User: The target is a lipoprotein from Alphaproteobacteria: MMSRLAASAAALAILSACASTPEPCTPEWVEYKTEKILTRFARANRADVQRLKTFAETLDQDDISPLVALQIPAMIEDFRTLADNFEADALPMINAAIDQCGRPEELVPAFAEFLRREGVGEDVLEWVELLGAFMVES
The starting minibinder is: DRKELIKKFEDKLEAAAEEVEDLIAAAEDGDDDDDEEEKKPIKRALKLLFRALIVFSIAEFFIKIFEKHK

Computed backbone of the complex, before any changes:
Amino acid sequence: MMSRLAASAAALAILSACASTPEPCTPEWVEYKTEKILTRFARANRADVQRLKTFAETLDQDDISPLVALQIPAMIEDFRTLADNFEADALPMINAAIDQCGRPEELVPAFAEFLRREGVGEDVLEWVELLGAFMVES
Amino acid sequence: DRKELIKKFEDKLEAAAEEVEDLIAAAEDGDDDDDEEEKKPIKRALKLLFRALIVFSIAEFFIKIFEKHK
Repeated sequence: MMSRLAASAAALAILSACASTPEPCTPEWVEYKTEKILTRFARANRADVQRLKTFAETLDQDDISPLVALQIPAMIEDFRTLADNFEADALPMINAAIDQCGRPEELVPAFAEFLRREGVGEDVLEWVELLGAFMVES
Repeated sequence: DRKELIKKFEDKLEAAAEEVEDLIAAAEDGDDDDDEEEKKPIKRALKLLFRALIVFSIAEFFIKIFEKHK
């Protein structure tokens, strides 16, 4: 009795999670798909992402050595590698989702929210949202 | 609305340019003493560079996406 009730409760929880998936082509669905794609991309590129996060944390320290500037070429290379991999791996999936639904404008808030969760500062997020608004309006 | 977006863009660019000018001036003035104040301009310059790399990368991606679907 108790083990079957526990199994039934787990099954209902799983089904409830699946039933909460947003309807296709709603703004909520675009945000969901974009977050999944970006999360998968970040996981596949975890080493590069972590090195950039570590560099950002170093810059937030109160006392940093001028020798940190020697890390700039490596940081730029990490950004370039991530950008190349994004264009190869993530961008096609994002374009396919937009092709299915025709909602590129919903990409901007989804992208910004993902970046916020990854720890990107509000200064950068304001630029991202402004760029997005410009692209939508133009 | 387009005029308002352009003005916000211009304001943020002007603020960034002012920060760059301040960093250049600080580097010219404080190079003789090896103290804690010298590290602040380097820290600010590296933070600005890091932020700019993120913003430009995302701008490139937005352009590629929105031009394809416009």

Expert: All structures and binding effects discussed here are computed predictions, and none is a measurement.

User: Classify the binder mutations F9P+L46F+F62M as affinity-enhancing, affinity-reducing or neutral.

Expert: Strongly affinity-reducing, by prediction. In the starting design, binder Phe9 lies against target Trp127, Leu46 against target Leu59 and Ile72, and Phe62 among target Val108, Phe111 and Leu131. The mutant cannot be placed reliably. Proline may disrupt the first helix, but no mutation is isolated. The starting design remains the template, the best so far on which the next is built.

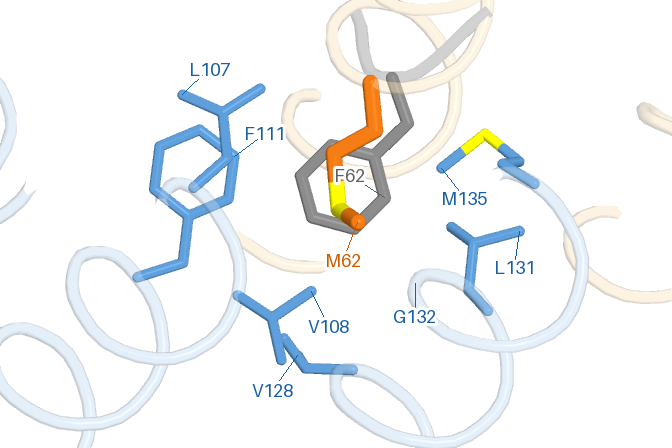
F62M, with the old side chain gray, the new one orange, and target residues including Phe111 and Leu131 blue. Only one of the repeated predictions is pictured each time, with dashes for its possible hydrogen bonds; the text counts only contacts that most of the models share.

User: Is binding diminished in the F61M+K68Y+K70D design?

Expert: Yes, predicted binding is greatly diminished. In the template, binder Phe61 meets target Ala83 and Phe86, Lys68 touches target Asn95, and Lys70 hydrogen-bonds to target Ser138. No dependable complex emerges to show which replacement does the damage.

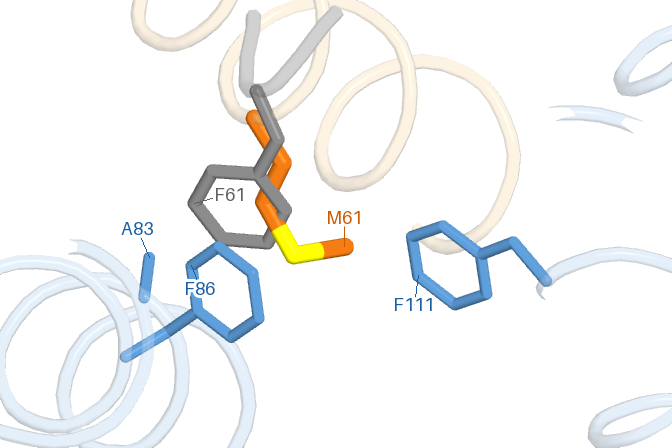
F61M beside target Ala83, Phe86 and Phe111.

User: Would A27W+S57T+F61M be a gain or a loss for binding?

Expert: A predicted gain, and this becomes the template. Binder Ala27 has no stable contact, whereas Trp27 reaches target Ile64, Ser65 and Pro66. Binder Thr57 rests on target Phe79, which serine only grazes, and Met61 keeps target Phe86 while trading Ala83 for Phe111. Elsewhere, binder Arg2 gains hydrogen bonds to target Met135 and Ser138, while binder Phe9 loses its contacts. The added nonpolar packing plausibly helps, though the credit belongs to the whole set.

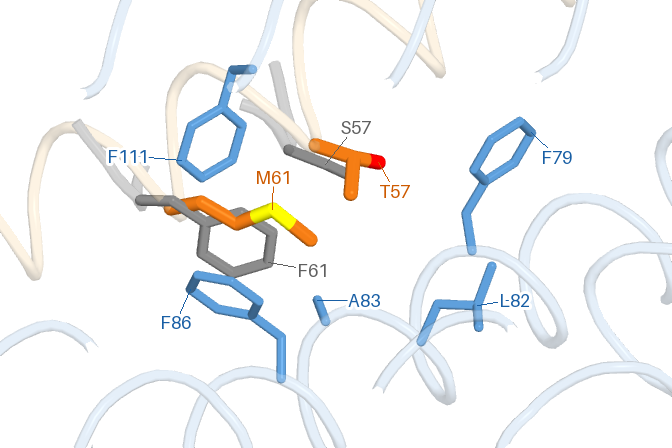
F61M and S57T near target Phe79, Phe86 and Phe111.

User: Real talk, is K43R bad news for binding?

Expert: No, good news: predicted binding rises, and the mutation is kept. Binder Lys43 hydrogen-bonds to the target backbone at Gln61 and Asp62. Arginine instead lies against target Leu59 and bonds to its backbone. Its longer reach and broad guanidinium group may fit this edge of the site better.

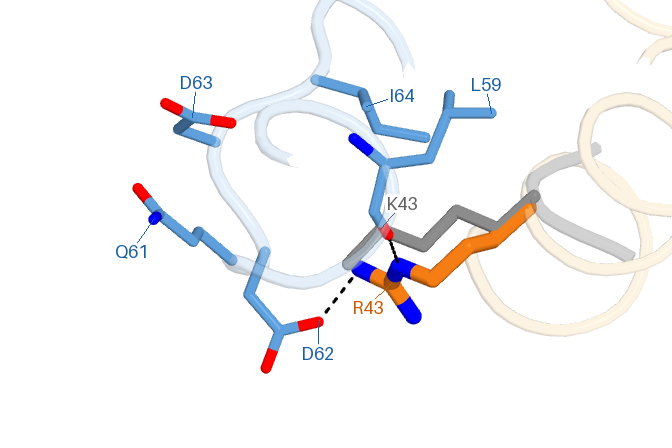
K43R with target Leu59, Gln61 and Asp62.

User: Choose one label for I58N: beneficial, detrimental or neutral.

Expert: Detrimental, and predicted to be severely so. Binder Ile58, in the second helix, nestles among target Phe111, Leu115 and Val128. Asparagine yields no trustworthy bound arrangement, probably because its amide would give up water without finding hydrogen-bond partners in this oily patch.

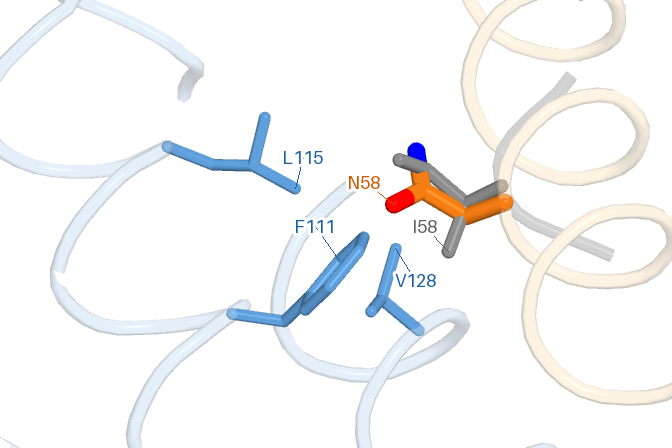
I58N among target Phe111, Leu115 and Val128.

User: Is L53I affinity-enhancing, affinity-reducing or neutral?

Expert: Sharply affinity-reducing, as modelled. Binder Leu53 contacts target Met75, Ile76 and Phe79, and with isoleucine the binder's placement becomes uncertain. Both are hydrophobic, so shape is the likelier cause: isoleucine branches next to the backbone, which restricts how it fits in a helix.

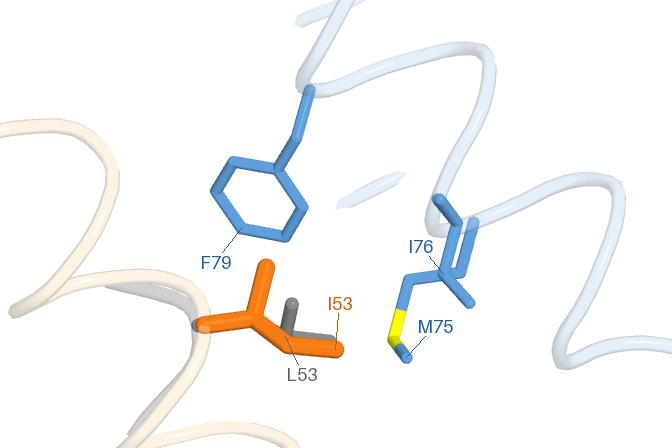
L53I facing target Met75, Ile76 and Phe79.

User: Does E28A diminish binding?

Expert: No; predicted binding is enhanced, and Ala28 joins the template. This first-helix residue touches target Pro66 both before and after, and binder Phe66 picks up target Val108. Alanine favors a helix and removes a charge beside a nonpolar ring, either of which could help.

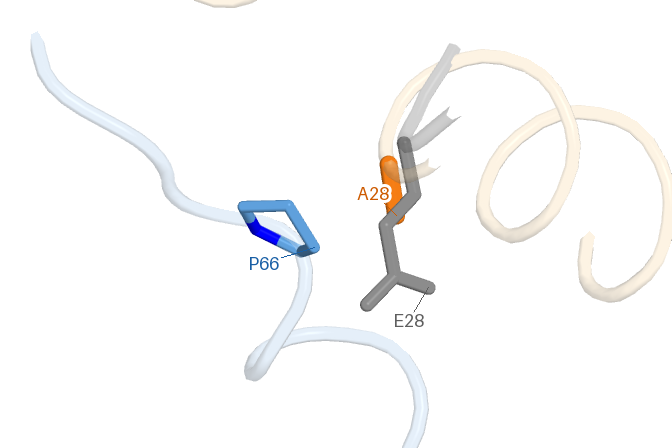
E28A next to target Pro66.

User: Would R51F be a gain or a loss?

Expert: A large predicted loss. Binder Arg51 forms a salt bridge with target Asp123 and touches Val124. Phenylalanine contacts both and adds target Trp127, but cannot pair with the charge. Binder Arg2 also loses backbone hydrogen bonds near the target's C terminus. The aromatic contact appears a poor substitute for the salt bridge.

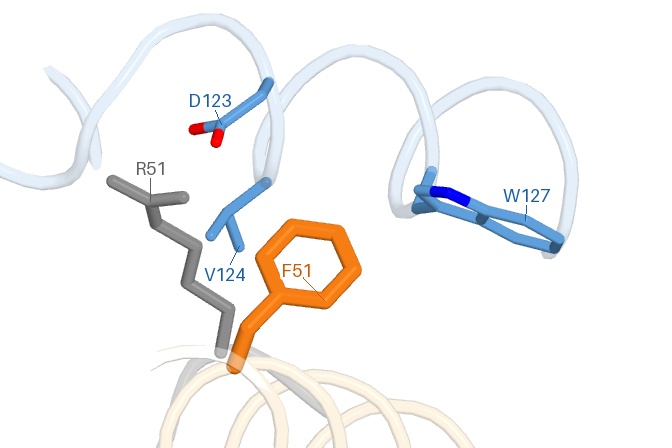
R51F with target Asp123, Val124 and Trp127.

User: Frankly, is F50L+L53M+E60I bad news?

Expert: No, the prediction is neutral news, so the template stays. Binder Leu50 keeps target Ala56, Met75 and Phe79 but loses Leu52 and Phe55. Binder Met53 retains leucine's partners, and position 60 only brushes target Ala83 either way. New contacts, including a salt bridge from binder Lys68 to target Asp99, may offset the lost packing.

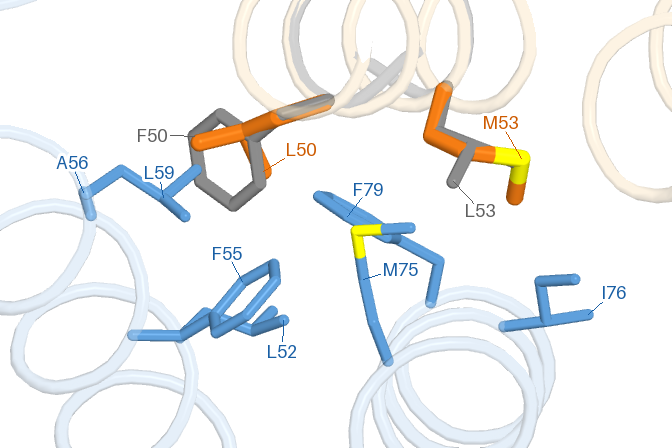
F50L and L53M near target Phe55, Met75 and Phe79.

User: Pick a label for K47I: beneficial, detrimental or neutral.

Expert: Detrimental, by prediction. Binder Lys47 leans on target Leu59 while its charged tip pairs with target Asp60. Isoleucine preserves only the nonpolar contact, which suggests that the salt bridge matters.

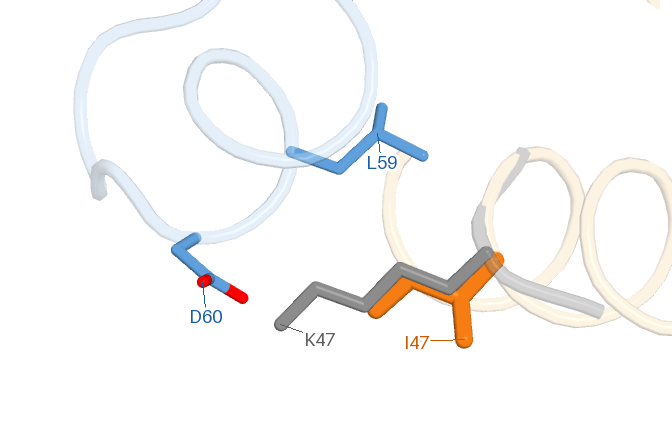
K47I beside target Leu59 and Asp60.

User: How would you classify F66H: affinity-enhancing, affinity-reducing or neutral?

Expert: It is expected to be affinity-reducing. Binder Phe66, late in the second helix, covers target Pro104, Glu105, Val108, Met135 and Val136. Histidine hydrogen-bonds to the backbone of target Met135 but touches only that residue and Ser138. The smaller, more polar ring seems unable to span the patch.

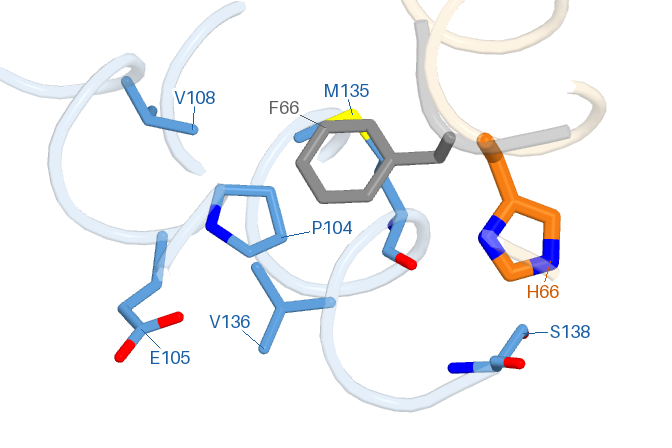
F66H with target Pro104, Val108, Met135 and Ser138.

User: Is binding diminished with F50M?

Expert: No, it is computed to be about the same, and the template keeps Phe50. Methionine gives up target Phe55 but still reaches Leu52, Ala56, Met75 and Phe79. A flexible hydrophobic chain can apparently stand in for the ring here.

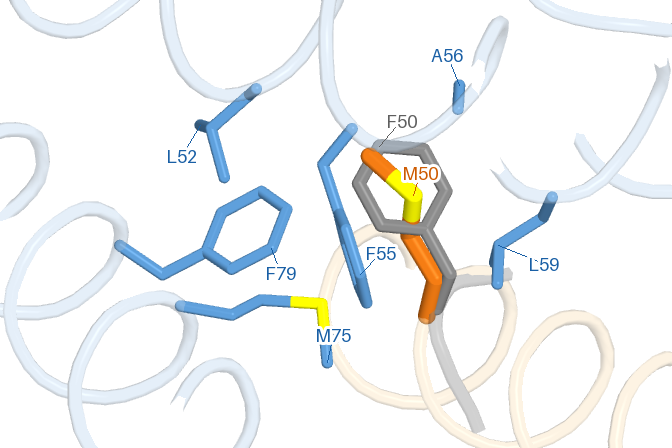
F50M among target Leu52, Phe55, Met75 and Phe79.

User: Is E21L+L53M+F62W a gain or a loss?

Expert: A gain in modelled binding, making this the new template. Binder Glu21 hardly reaches the target, whereas Leu21 settles on target Ala69 and Ile72. Binder Met53 keeps the same neighbors, as does Trp62, which sets a larger ring among target Val108, Phe111, Val128 and Leu131. Binder Arg43 also gains a salt bridge to target Asp62. Fuller hydrophobic coverage is a reasonable explanation, but the individual contributions cannot be separated.

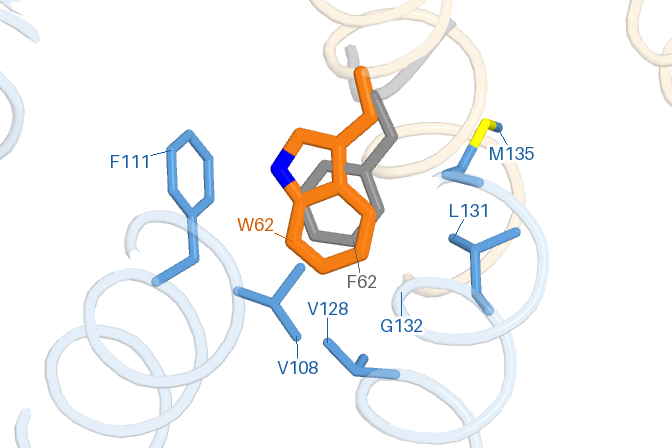
F62W among target Val108, Phe111, Val128 and Leu131.

User: Real talk, is L5I+K8S+E60I bad news?

Expert: Yes, predicted binding suffers. Binder position 5 still touches target Phe134, position 8 has no lasting contact either way, and Ile60 sits more firmly on target Ala83 than glutamate does. These local changes do not explain the drop. It may reflect losses elsewhere, including the salt bridge between binder Arg43 and target Asp62.

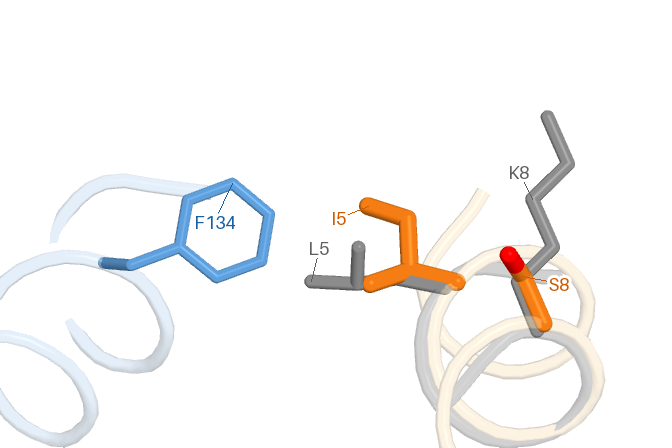
L5I and K8S, shown with target Phe134.

User: Which label fits F66Q: beneficial, detrimental or neutral?

Expert: Detrimental, by a wide predicted margin. Glutamine hydrogen-bonds to the backbone of target Met135 but abandons phenylalanine's contacts with target Pro104, Glu105 and Val136. Binder Arg2 also lets go of target Met135. As with histidine, a hydrogen bond seems not to repay the lost hydrophobic packing.

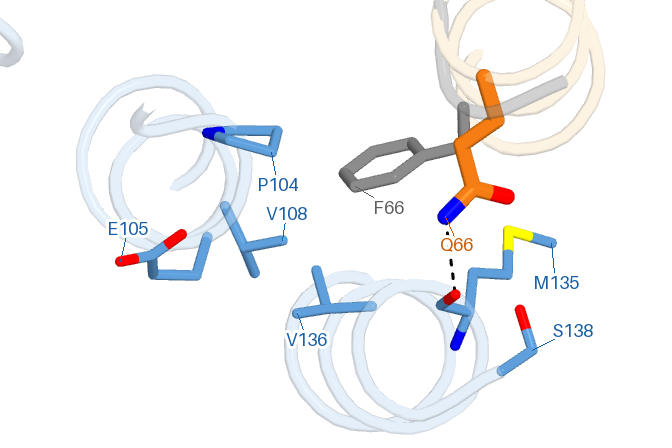
F66Q near target Pro104, Glu105, Met135 and Val136.

User: Classify L46M+F50H+I54V as affinity-enhancing, affinity-reducing or neutral.

Expert: Heavily affinity-reducing in the prediction. Binder Met46 adds target Phe55 to leucine's contacts, Val54 keeps target Phe79 and Val124 with less bulk, and His50 loses target Leu52 and Ala56. Since binder position 50 tolerates methionine, polar histidine in that hydrophobic pocket is a natural suspect, though the other mutations may contribute.

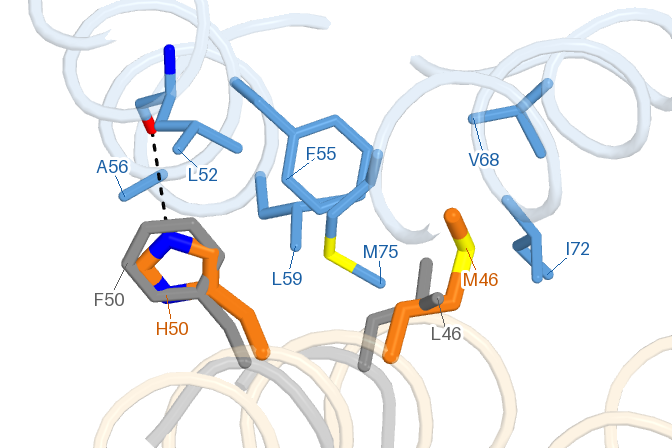
F50H and L46M with target Leu52, Phe55, Leu59 and Ile72.

User: Does the D1S design have diminished binding?

Expert: No, predicted binding is essentially unchanged, and the template stands. Asp1, at the binder's N terminus, has no persistent target contact, and serine merely skims target Phe134, so there is probably little at stake.

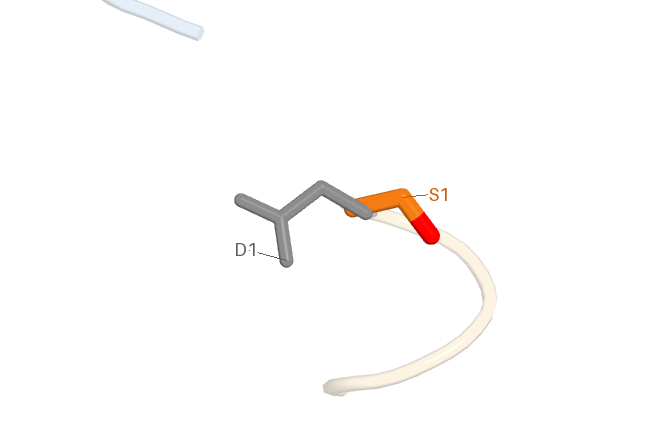
D1S, with no target residue close enough to be drawn.

User: Would L5M+I42V+I65A be a gain or a loss?

Expert: An expected loss. Binder Met5 extends beyond target Phe134 to Leu131 and Met135, while Val42 loses a marginal contact with target Ile64. Binder Ile65 fits among target Phe86, Leu91, Ile94 and Leu107, where alanine makes only glancing contact. Emptying that pocket plausibly outweighs the added contacts, although it is not tested alone.

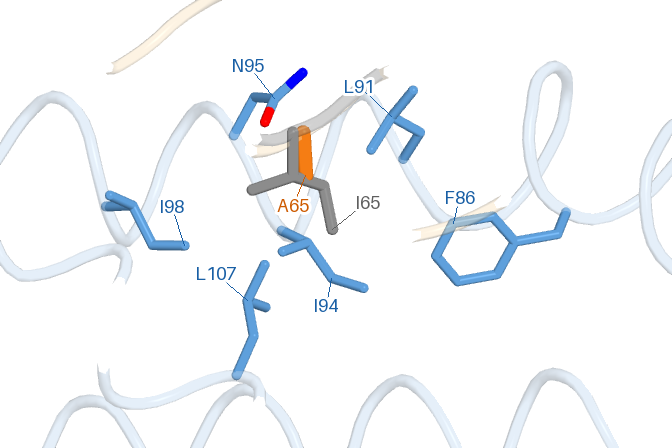
I65A among target Phe86, Leu91, Ile94 and Leu107.

User: Plainly, is L5I alone bad news?

Expert: No, it is neutral news for predicted binding, and it is not carried forward. Leucine and isoleucine both rest on target Phe134. This suggests that the decline with L5I+K8S+E60I comes from the other mutations or from the combination.

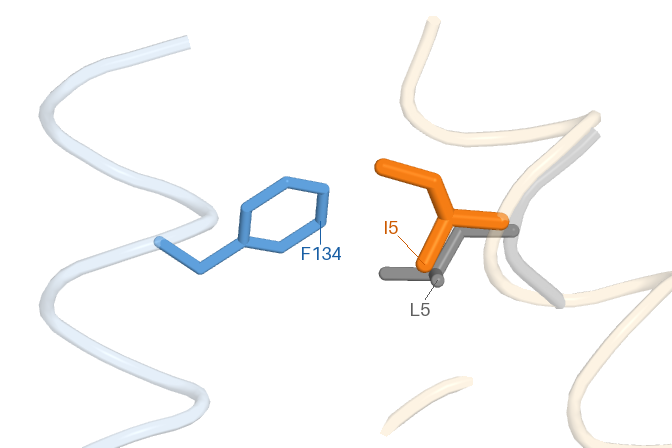
L5I beside target Phe134.

User: Which design is best overall?

Expert: The one carrying E21L+A27W+E28A+K43R+L53M+S57T+F61M+F62W. It is predicted to bind far better than the starting design, and its interface is modelled with confidence.

Its sequence is: DRKELIKKFEDKLEAAAEEVLDLIAAWADGDDDDDEEEKKPIRRALKLLFRAMIVFTIAEMWIKIFEKHK

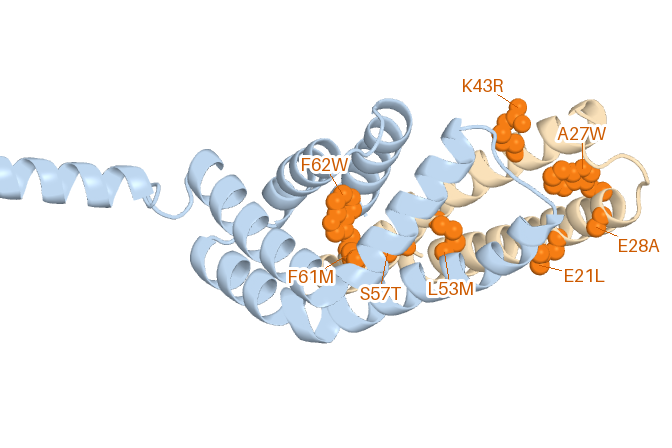
The final complex, with the target pale blue, the binder pale orange, and side chains that differ from the start as orange spheres.

User: What does this target want from a binder?

Expert: The predictions favor a long hydrophobic face on the binder's second helix. Binder Leu46, Phe50, Met53 and Ile54 cover the region around target Leu59, Met75 and Phe79. Position 50 accepts phenylalanine or methionine, and position 53 leucine or methionine. Further along, binder Ile58, Trp62, Ile65 and Phe66 supply nonpolar bulk against target Leu91, Phe111, Leu131 and Met135.

They also favor nonpolar first-helix residues, Leu21, Trp27 and Ala28, along the target stretch from Ile64 to Ile72, though only Ala28 is tested alone. At the rim, they favor positive charges, with binder Arg43, Lys47 and Arg51 near target Asp62, Asp60 and Asp123, respectively.

The predictions argue against polar side chains at binder positions 58 and 66, isoleucine at 53, and hydrophobic replacements for the charges at 47 and 51. Proline at 9, histidine at 50 and alanine at 65 also look worth avoiding, although that evidence comes only from combined mutations.